The starting design was a 63-residue minibinder modelled against a THD domain-containing protein from Euteleostomi, with its first helix lying across the target's strands. All structures and outcomes here were computed, and no affinity measurement supports them.

Target sequence: GMRNRRRKREPERSTHKQSFLHLVAKRNTPLIQQAGSSTVIPLSVAIKHGQALSEKENRILVHEDGYYMVFGQIMYFNTGNPMGHIIQRRKFNVVGSESREVALFRCVQSMPKAQASNSCYTAGFIKLDQGDELELLIPDRPYADVSVNEDSTFFGALQLL

Starting binder sequence: MIITDGGIDDETLVKILQVFIDHQDAFIALYERRGREDQVAERSEYRAKYRRRLREAERRAAQ

Computed backbone of the complex, before any changes:
């Protein structure tokens, strides 16, 4: 009808409960320093399918309770120090004295002197609630030098159940 | 939390592998549009691996 023209939505598919989101580094965009000595990579959407996951301010926003696979990879250029990242959950509902921010998965990689770059990948499965957010954080490395190649640096989630 | 073979039944594994296959299909479609034949080949190998595991899980679930 006149009021109800659908806006740019994909046609309904047989797998509409299946959602996944894959974020990649933005080109030509500096890393973001956050409070608490964390660094965030500016991200853009490469693949979005379904309605359970979206990008918001370089975070993944969860729209449906469920069981998810969450993953992240960062390729670092040599800095002489071990490099790594944390995938952090920001809980929408906080009960009692529990923390709003919860580190879910971590990786750390050595940076051998002779090696120009190295990748650090982590993934895991976790139950998430509607309203939860996920972040990819580089702790304590304000001068991190990361690849913005989409094959090397990415952050995403899959709705499994 | 990490999925292990000892931690889920075959019917659940079939569902999860179907999601992994669909995810690779989305990548293949993207990289075909961008002309990235190297990535199409890589993602197709992952998809083939997941399809083999799917068939194996389906056989076990059917007994």
């Amino acid at each position: 009808g006149m009021r109800n023209r659908r806006r740019k939505r994909e046609p309904e598919r047989s797998t509409h409960k299946q959602s996944f989101l894959h974020l990649v580094a933005k080109r030509n965009t500096p890393l973001i320093q956050q409070a608490g000595s964390s660094t965030v990579i500016p991200l853009s959407v490469a693949i979005k399918h379904g309605q359970a996951l979206s990008e918001k301010e370089n975070r993944i926003l969860v729209h449906e309770d469920g069981y998810y696979m969450v993953f992240g990879q960062i390729m670092y250029f040599n800095t002489g120090n071990p490099m790594g990242h944390i995938i952090q959950r920001r809980k929408f509902n906080v009960v009692g004295s529990e923390s709003r921010e919860v580190a879910l998965f971590r990786c750390v990689q050595s940076m051998p002197k002779a090696q120009a770059s190295n990748s650090c990948y982590t993934a895991g499965f976790i139950k998430l609630d509607q309203g939860d957010e996920l972040e990819l954080l580089i702790p304590d490395r304000p001068y991190a030098d990361v690849s913005v190649n989409e094959d090397s640096t990415f952050f995403g989630a899959l709705q499994l159940l | 939390m990490i999925i292990t073979d000892g931690g889920i039944d075959d019917e659940t594994l079939v569902k999860i592998l179907q999601v992994f296959i669909d995810h690779q299909d989305a990548f293949i479609a993207l990289y075909e549009r961008r002309g990235r034949e190297d990535q199409v080949a890589e993602r197709s190998e992952y998809r083939a691996k997941y399809r083999r595991r799917l068939r194996e899980a389906e056989r076990r679930a059917a007994q």

At the binder's N-terminus, Met1 formed a backbone hydrogen bond with target Phe125, and Ile3 rested against target Tyr67 and Phe125. Along the first helix, binder Thr12, Ile16, Val19, Phe20 and His23 covered a largely nonpolar surface comprising target Gln18, Phe20, Met69, Phe71, Leu158, Leu160 and Leu161. Binder Ala26, Phe27 and Leu30 gathered around target Ile47. Beyond them, binder Arg34, Arg36 and Gln39 engaged an acidic loop bearing target Glu150 and Asp151.

Each round made replacements in the baseline, the best binder up to that point, and was compared with it.

## Round 1

The pair p.Ile2Arg + p.Asp22Glu was computed to be unfavorable. Binder Ile2, in the N-terminal loop, had only grazed target Ala123, Gly124 and Phe125. Arg2 hydrogen-bonded to the backbones of target Leu104 and Phe125 and lay against target Phe105, while binder Glu22 lost the faint contact of Asp22 with target Phe20.

The binder shifted, gaining packing around target Gly124 and Phe125 but losing contacts between its first helix and target Gln18, Phe20 and Leu158. The gains may not have compensated for this displacement, and the starting design remained the baseline.

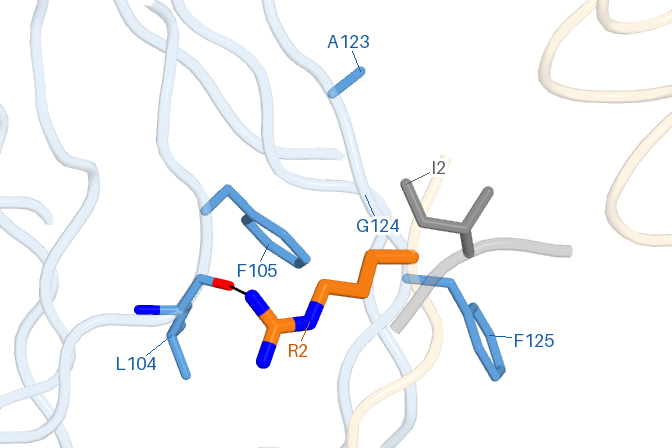
Close-up of p.Ile2Arg near target Leu104, Phe105 and Phe125, with the old side chain gray, the new one orange and target residues blue. These views use one predicted model apiece and draw its polar contacts as dashes; the description keeps to bonds found in a majority of the models.

## Round 2

The combination p.Met1Tyr + p.Lys15Leu + p.Leu30His was strongly inferior by the score. No reliable binding mode emerged, and the variant was discarded. Binder Met1 had bonded to target Phe125 through its backbone, Lys15 had brushed target Leu161, and Leu30 had rested on target Ile47. Histidine may suit that last nonpolar contact less well, but the three effects could not be separated.

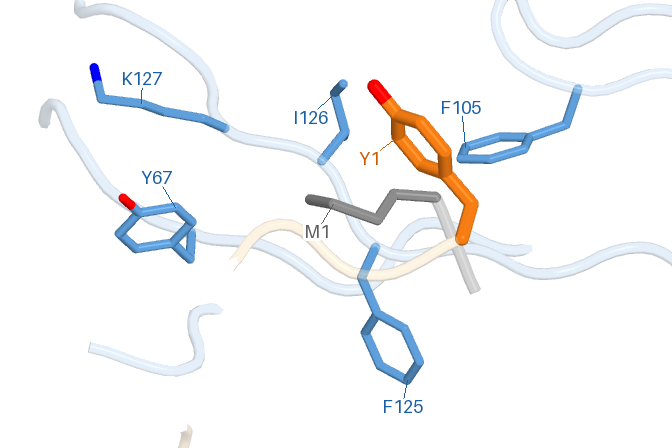
Close-up of p.Met1Tyr near target Tyr67, Phe105 and Phe125.

## Round 3

Together, p.Phe20Leu + p.Leu30Glu + p.Arg36Ser were expected to reduce affinity greatly. The variant could not be placed with confidence and was dropped. Each replacement had a plausible cost: binder Leu20 offered less surface to target Met69 and Leu158, Glu30 brought a charge to target Ile47, and Ser36 could not reproduce the arginine's salt bridges with target Glu150 and Asp151.

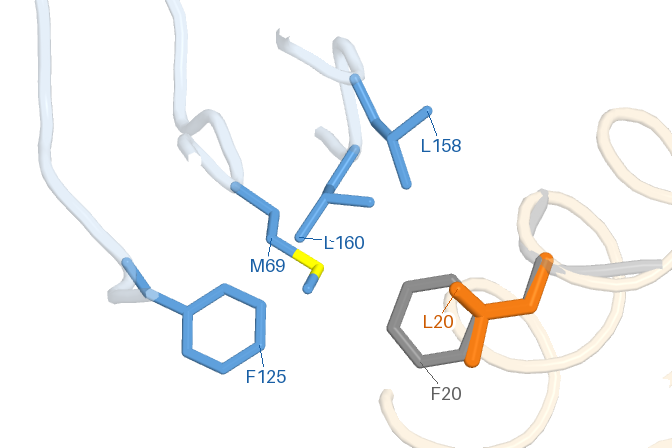
The p.Phe20Leu replacement laid onto the earlier pose, near target Met69, Leu158 and Leu160.

## Round 4

For p.Met1Glu + p.Phe20Leu, the computed outcome was highly unfavorable. The baseline stood, as the variant had no dependable pose. Glutamate could in principle retain the backbone bond of binder Met1, but would put a charge near aromatic target Phe125. That charge, the smaller binder side chain against target Met69 and Leu158, or both could have been responsible.

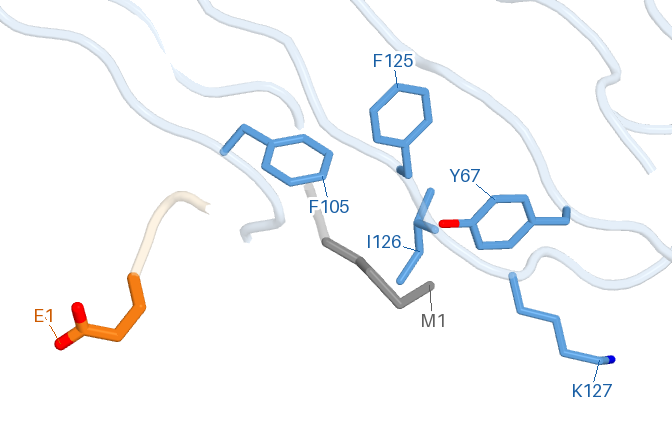
The p.Met1Glu replacement laid onto the earlier pose, near target Tyr67, Phe105 and Phe125.

## Round 5

The set p.Phe20Tyr + p.Ala26Val + p.Arg36Tyr was far inferior by the score. It yielded no credible complex and was not kept. Binder Tyr20 added a hydroxyl at a nonpolar contact, and Val26 added bulk where alanine had fitted against target Phe20 and Ile47. Binder Tyr36 removed a positive charge from beside the target's acidic loop. Any of these might have contributed.

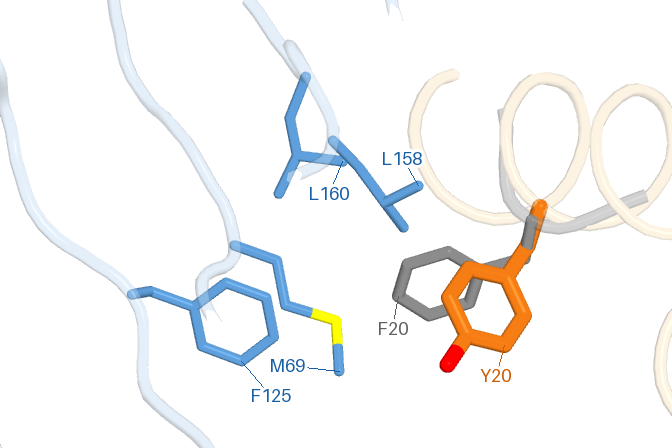
The p.Phe20Tyr replacement laid onto the earlier pose, near target Met69, Leu158 and Leu160.

## Round 6

With p.Phe20Tyr + p.Phe27Met, affinity was expected to fall sharply. The binder's placement was again uncertain, and the baseline was retained. Flexible methionine replaced the binder ring that had lain against target His22 and Ile47. The tyrosine hydroxyl may also have been difficult to accommodate beside target Met69 and Leu158, which offer it little hydrogen bonding, although neither replacement was tested alone.

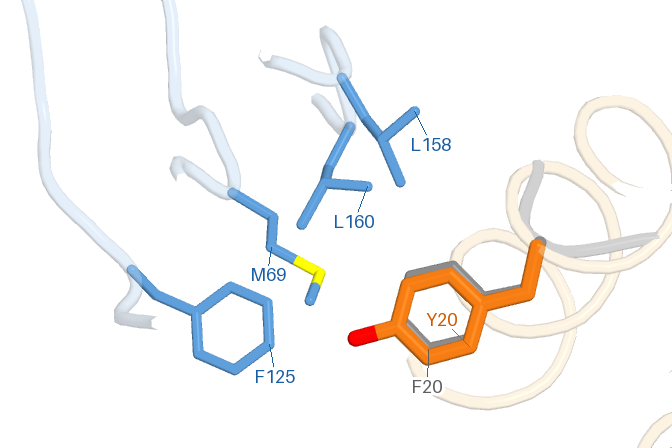
The p.Phe20Tyr replacement laid onto the earlier pose, beside target Met69, Phe125 and Leu158.

## Round 7

The pair p.Met1Phe + p.Leu30Tyr was computed to be favorable. In place of the backbone bond made by Met1, binder Phe1 packed against target Met69 and Phe125. Binder Tyr30 preserved the leucine's contact with target Ile47, extended to target Ala46 and Glu150, and hydrogen-bonded to Glu150. Tyrosine appeared well suited to this boundary, with a ring for the nonpolar strand residues and a hydroxyl for the acidic loop.

Elsewhere, binder Phe20 gained target Leu160, while binder Ala26 lost target Ile47. The benefit could not be assigned to either replacement alone, and both entered the baseline.

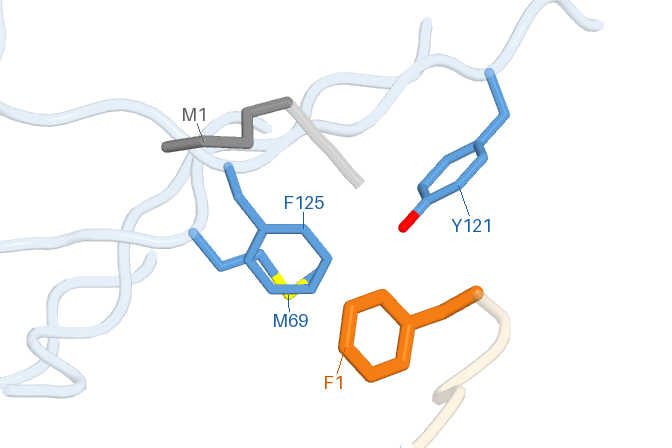
The p.Met1Phe replacement near target Met69, Tyr121 and Phe125, with the old binder laid onto the new pose.

## Round 8

Combining p.Val19Phe + p.Glu37Lys + p.Gln39Glu was expected to reduce affinity substantially. The variant lacked a well-defined pose and was set aside. Binder Val19 had fitted against target Gln18 and Leu160, where phenylalanine may have been too large. In the binder's second helix, Glu37 had made no persistent contact, but Gln39 had lightly touched target Asp151, which a glutamate could repel.

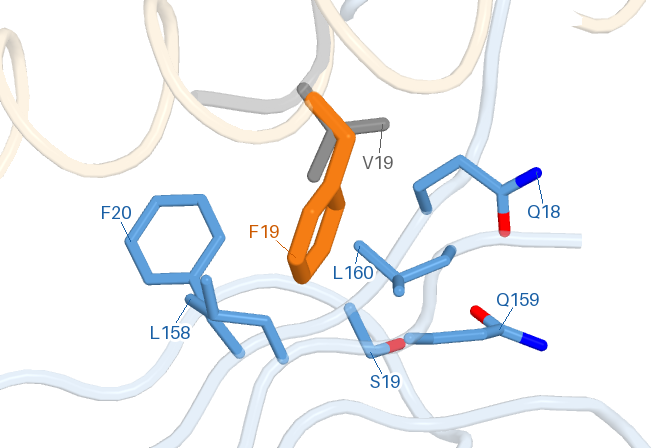
The p.Val19Phe replacement laid onto the earlier pose, near target Gln18, Leu158 and Leu160.

## Round 9

By the score, p.Tyr31Glu + p.Glu37His was markedly inferior. No trustworthy complex was obtained, so neither was kept. In the baseline, binder Tyr31 hydrogen-bonded to target Asp151, and glutamate would exchange that donor for a like charge. This was a plausible cause, though an effect at binder position 37, which had no stable target partner, was not excluded.

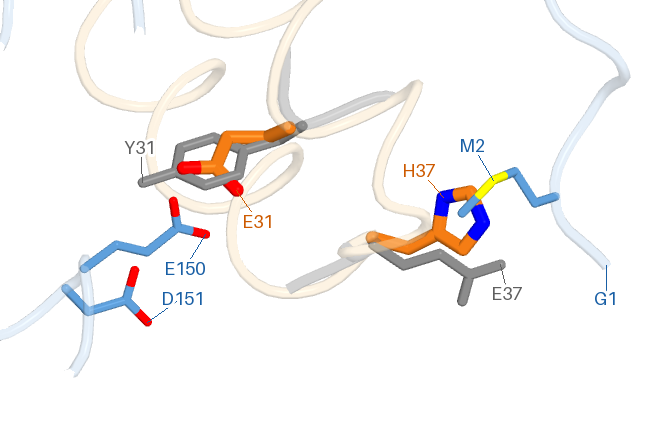
The p.Tyr31Glu + p.Glu37His replacements laid onto the earlier pose, with target Gly1, Met2, Glu150 and Asp151.

## Round 10

On its own, p.Arg36Ile was computed to be unfavorable. From the loop between the binder's helices, Arg36 had formed salt bridges with target Glu150 and Asp151. Isoleucine merely packed against Glu150, and the hydrogen bond from binder Tyr31 to target Asp151 also disappeared. Nonpolar contact was apparently an inadequate substitute for charge pairing, and arginine was retained.

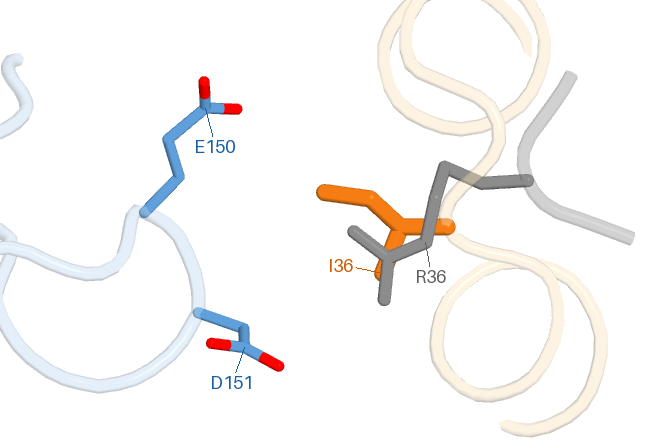
Close-up of p.Arg36Ile beside target Glu150 and Asp151.

## Round 11

The single replacement p.Ile16Tyr was expected to reduce affinity severely. Binder Ile16 had packed against target Leu160, whereas the tyrosine variant found no convincing pose and was rejected. A longer ring with a polar tip probably fitted this aliphatic contact poorly.

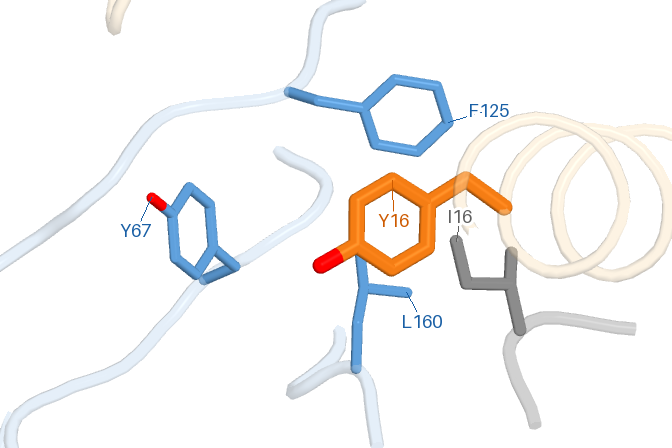
Close-up of p.Ile16Tyr near target Tyr67, Phe125 and Leu160.

## Round 12

The combination p.Thr12Trp + p.Tyr30Arg + p.Gln39His was much inferior by the score. The binder adopted a different pose, in which Trp12 kept the threonine's contact with target Leu161 and added target Phe125. Binder His39 packed against target Asp151, and binder Arg30 formed a salt bridge with the same residue. However, the contacts of binder Tyr30 with target Ala46, Ile47 and Glu150 were gone. The new interactions seemingly did not make up for the original arrangement, and the baseline was unchanged.

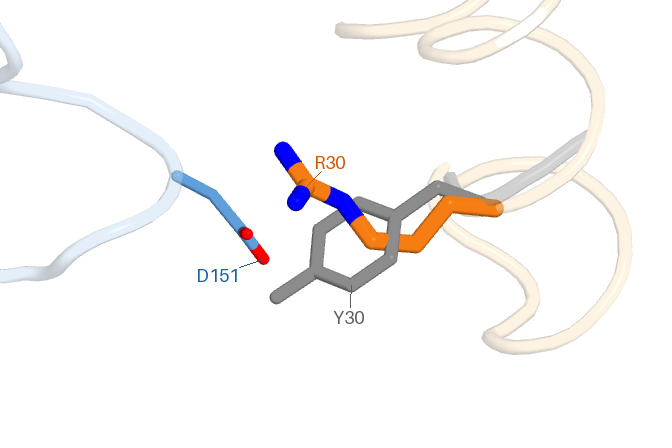
The p.Tyr30Arg replacement beside target Asp151, with the old binder laid onto the new pose.

## Round 13

Made alone, p.Tyr30Gln was computed to be strongly unfavorable. The pose again differed, and binder Gln30 hydrogen-bonded to target Asp151 instead of reaching target Ala46, Ile47 and Glu150. This isolated comparison suggested that hydrogen bonding alone was insufficient here, and that the ring helped to seat the helix. Tyrosine stayed in the baseline.

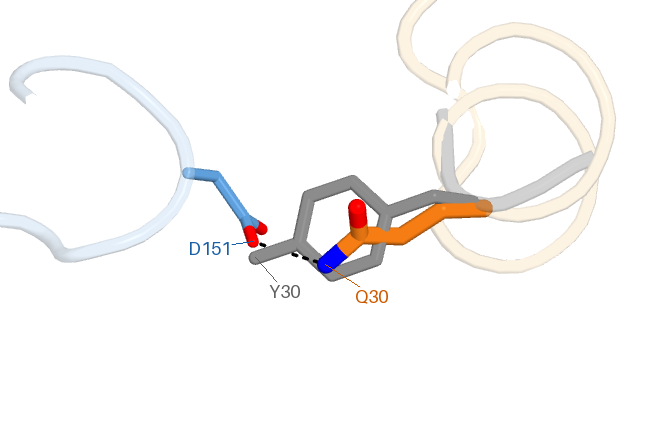
The p.Tyr30Gln replacement beside target Asp151, with the old binder laid onto the new pose.

## Round 14

Introducing p.Arg33Trp was expected to reduce affinity considerably. The variant had no reliable pose and was not carried forward. Binder Arg33, late in the first helix, had made no consistent contact with the target, so the contacts did not explain this result.

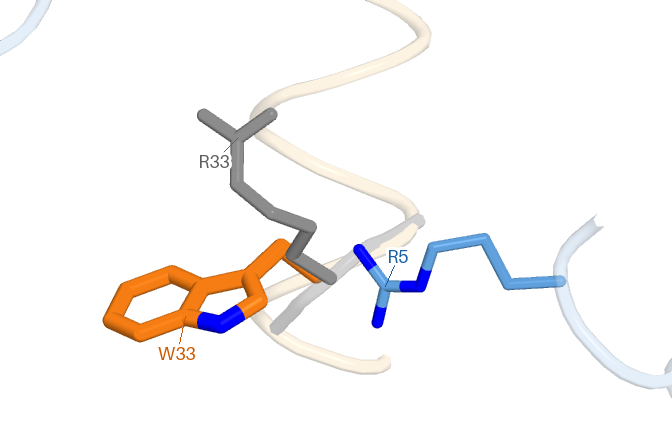
The p.Arg33Trp replacement laid onto the earlier pose, with target Arg5.

## Round 15

The set p.Phe20Leu + p.Arg33Glu + p.Gln39Glu was computed to be very unfavorable. Its position on the target was unresolved, and the baseline held. Leucine replaced a binder ring that now spanned target Met69, Leu158 and Leu160. The two glutamates also made the binder more negative, with Glu39 at a position near target Asp151, so lost packing and repulsion were both possible causes.

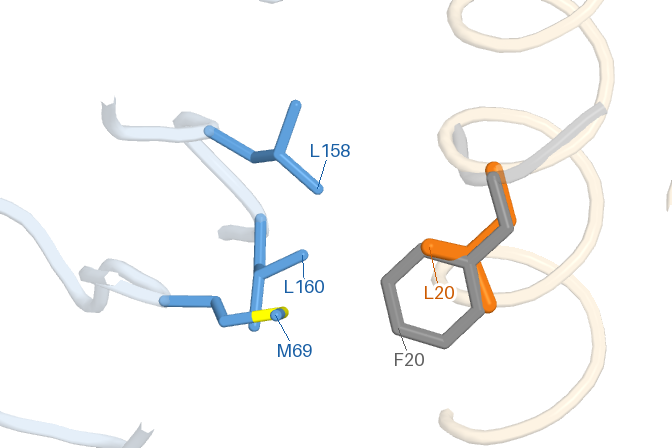
The p.Phe20Leu replacement laid onto the earlier pose, against target Met69, Leu158 and Leu160.

## Round 16

The pair p.Phe20Leu + p.Arg34Ala was far inferior by the score. It produced no dependable binding mode and was discarded. Alanine could not maintain the salt bridge from binder Arg34 to target Glu150, and leucine again shrank the binder's contact surface for target Met69, Leu158 and Leu160. Every variant altering binder Phe20 had fared badly, which implicated that residue, although each also carried other replacements.

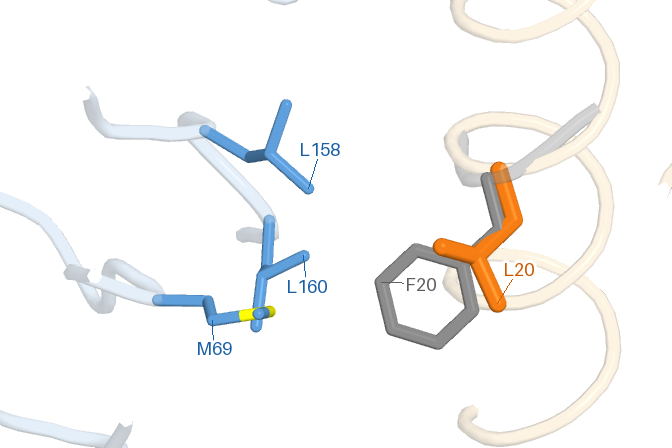
The p.Phe20Leu replacement laid onto the earlier pose, with target Met69, Leu158 and Leu160.

## Round 17

With p.Val19Leu alone, a large reduction in affinity was expected. Binder Leu19 touched target Gln18 and Leu160 just as valine had, but its neighbors lost contacts: binder Thr12 with target Leu161, binder Phe20 with target Leu160, and binder His23 with target Leu158. The longer side chain may have propped the helix away from the strands, consistent with the result for phenylalanine in round 8. Valine was kept.

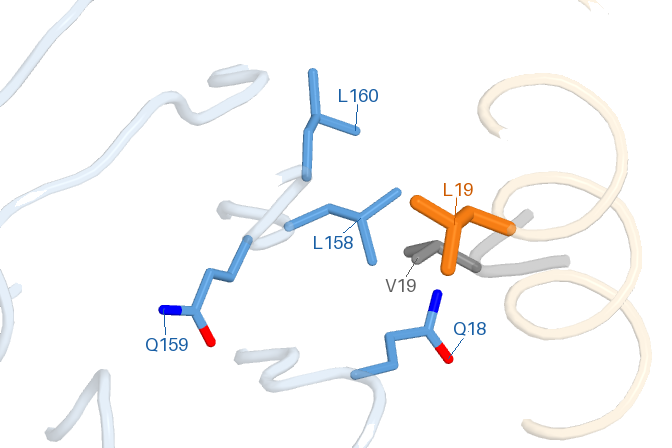
Close-up of p.Val19Leu near target Gln18, Leu158 and Leu160.

## Round 18

The single replacement p.His23Tyr was expected to enhance affinity. Binder His23 had packed against target Phe20, Phe71 and Leu158. Tyrosine retained the contacts with target Phe20 and Leu158, though not Phe71, and added a hydrogen bond to target His22. Its greater reach plausibly let it cover the nonpolar patch while finding a polar partner at the edge. This variant became the baseline.

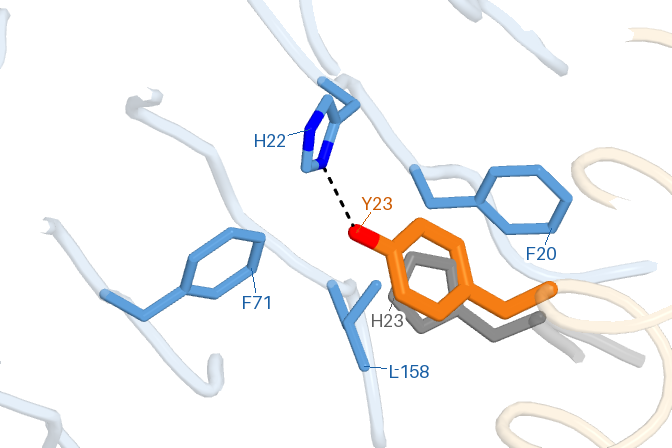
Close-up of p.His23Tyr among target Phe20, His22, Phe71 and Leu158.

## Round 19

Together, p.Asp9Ser + p.Phe27Leu + p.Arg34His were superior by the score. Binder loop position 9 had no lasting target contact before or after, and Leu27 packed against target His22 and Ile47 as phenylalanine had. Binder His34 only grazed target Glu150, giving up the arginine's salt bridge.

Binder Tyr23 gained packing against target His22 and Phe71, while binder Tyr31 exchanged its hydrogen bond to target Asp151 for packing against target Glu150. The smaller Leu27 may have let the helix settle more closely, but no replacement was isolated. All three were carried forward.

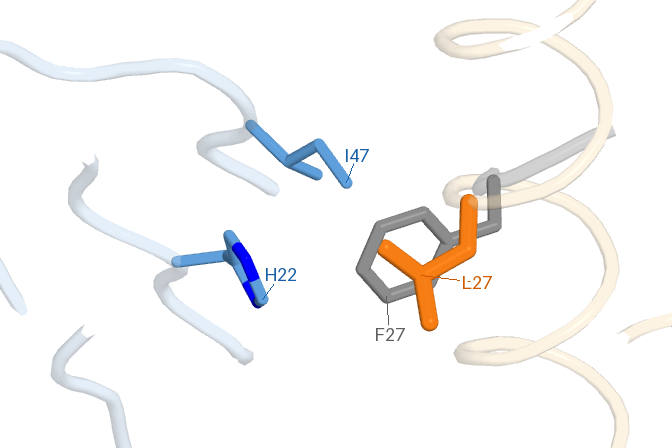
Close-up of p.Phe27Leu beside target His22 and Ile47.

## Final design and preferences of the target

The round 19 variant was the best overall. It carried p.Met1Phe + p.Asp9Ser + p.His23Tyr + p.Phe27Leu + p.Leu30Tyr + p.Arg34His, had a confidently modelled interface, and was far superior to the starting design by the score.

Final binder sequence: FIITDGGISDETLVKILQVFIDYQDALIAYYERHGREDQVAERSEYRAKYRRRLREAERRAAQ

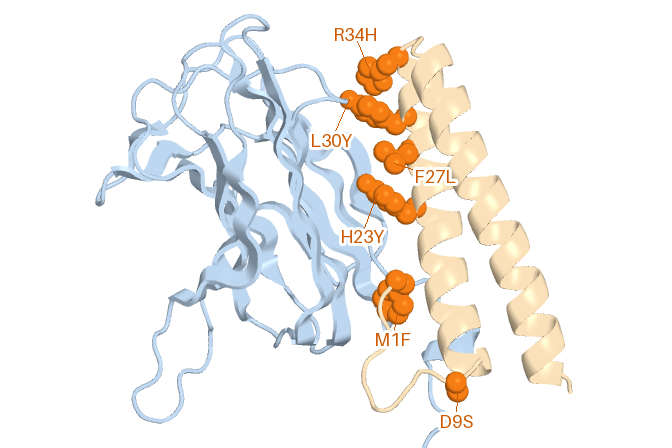
The whole final complex, with the target pale blue, the binder pale orange and side chains that differ from the start as orange spheres.

The predictions favored a closely seated first helix with compact side chains on the target's C-terminal strand: binder Thr12 on target Leu161, and binder Ile16 and Val19 on target Leu160. Beside them, binder Phe20 covered target Met69, Leu158 and Leu160. Binder Ala26 and Leu27 supplied nonpolar packing around target Ile47, and an aromatic ring was not required at position 27. Binder Phe1 was not among the final contacts, leaving its contribution uncertain.

Tyrosine was favored where nonpolar surface met a hydrogen-bonding partner. Binder Tyr23 joined target Phe20, Phe71 and Leu158 to target His22, and binder Tyr30 joined target Ala46 and Ile47 to target Glu150. At the acidic loop, the predictions favored binder Arg36, finally paired with target Asp151, with binder Tyr31 and Gln39 packing alongside. The salt bridge from binder position 34 was dispensable in the final combination.

The clearest things to avoid were larger side chains at binder positions 16 and 19, glutamine in place of Tyr30, loss of the charge at 36 and, for unexplained reasons, tryptophan at 33. Combined replacements also argued, less directly, against altering binder Phe20 or adding acidic residues near target Glu150 and Asp151, where binder Asp38 already lay close to a like charge.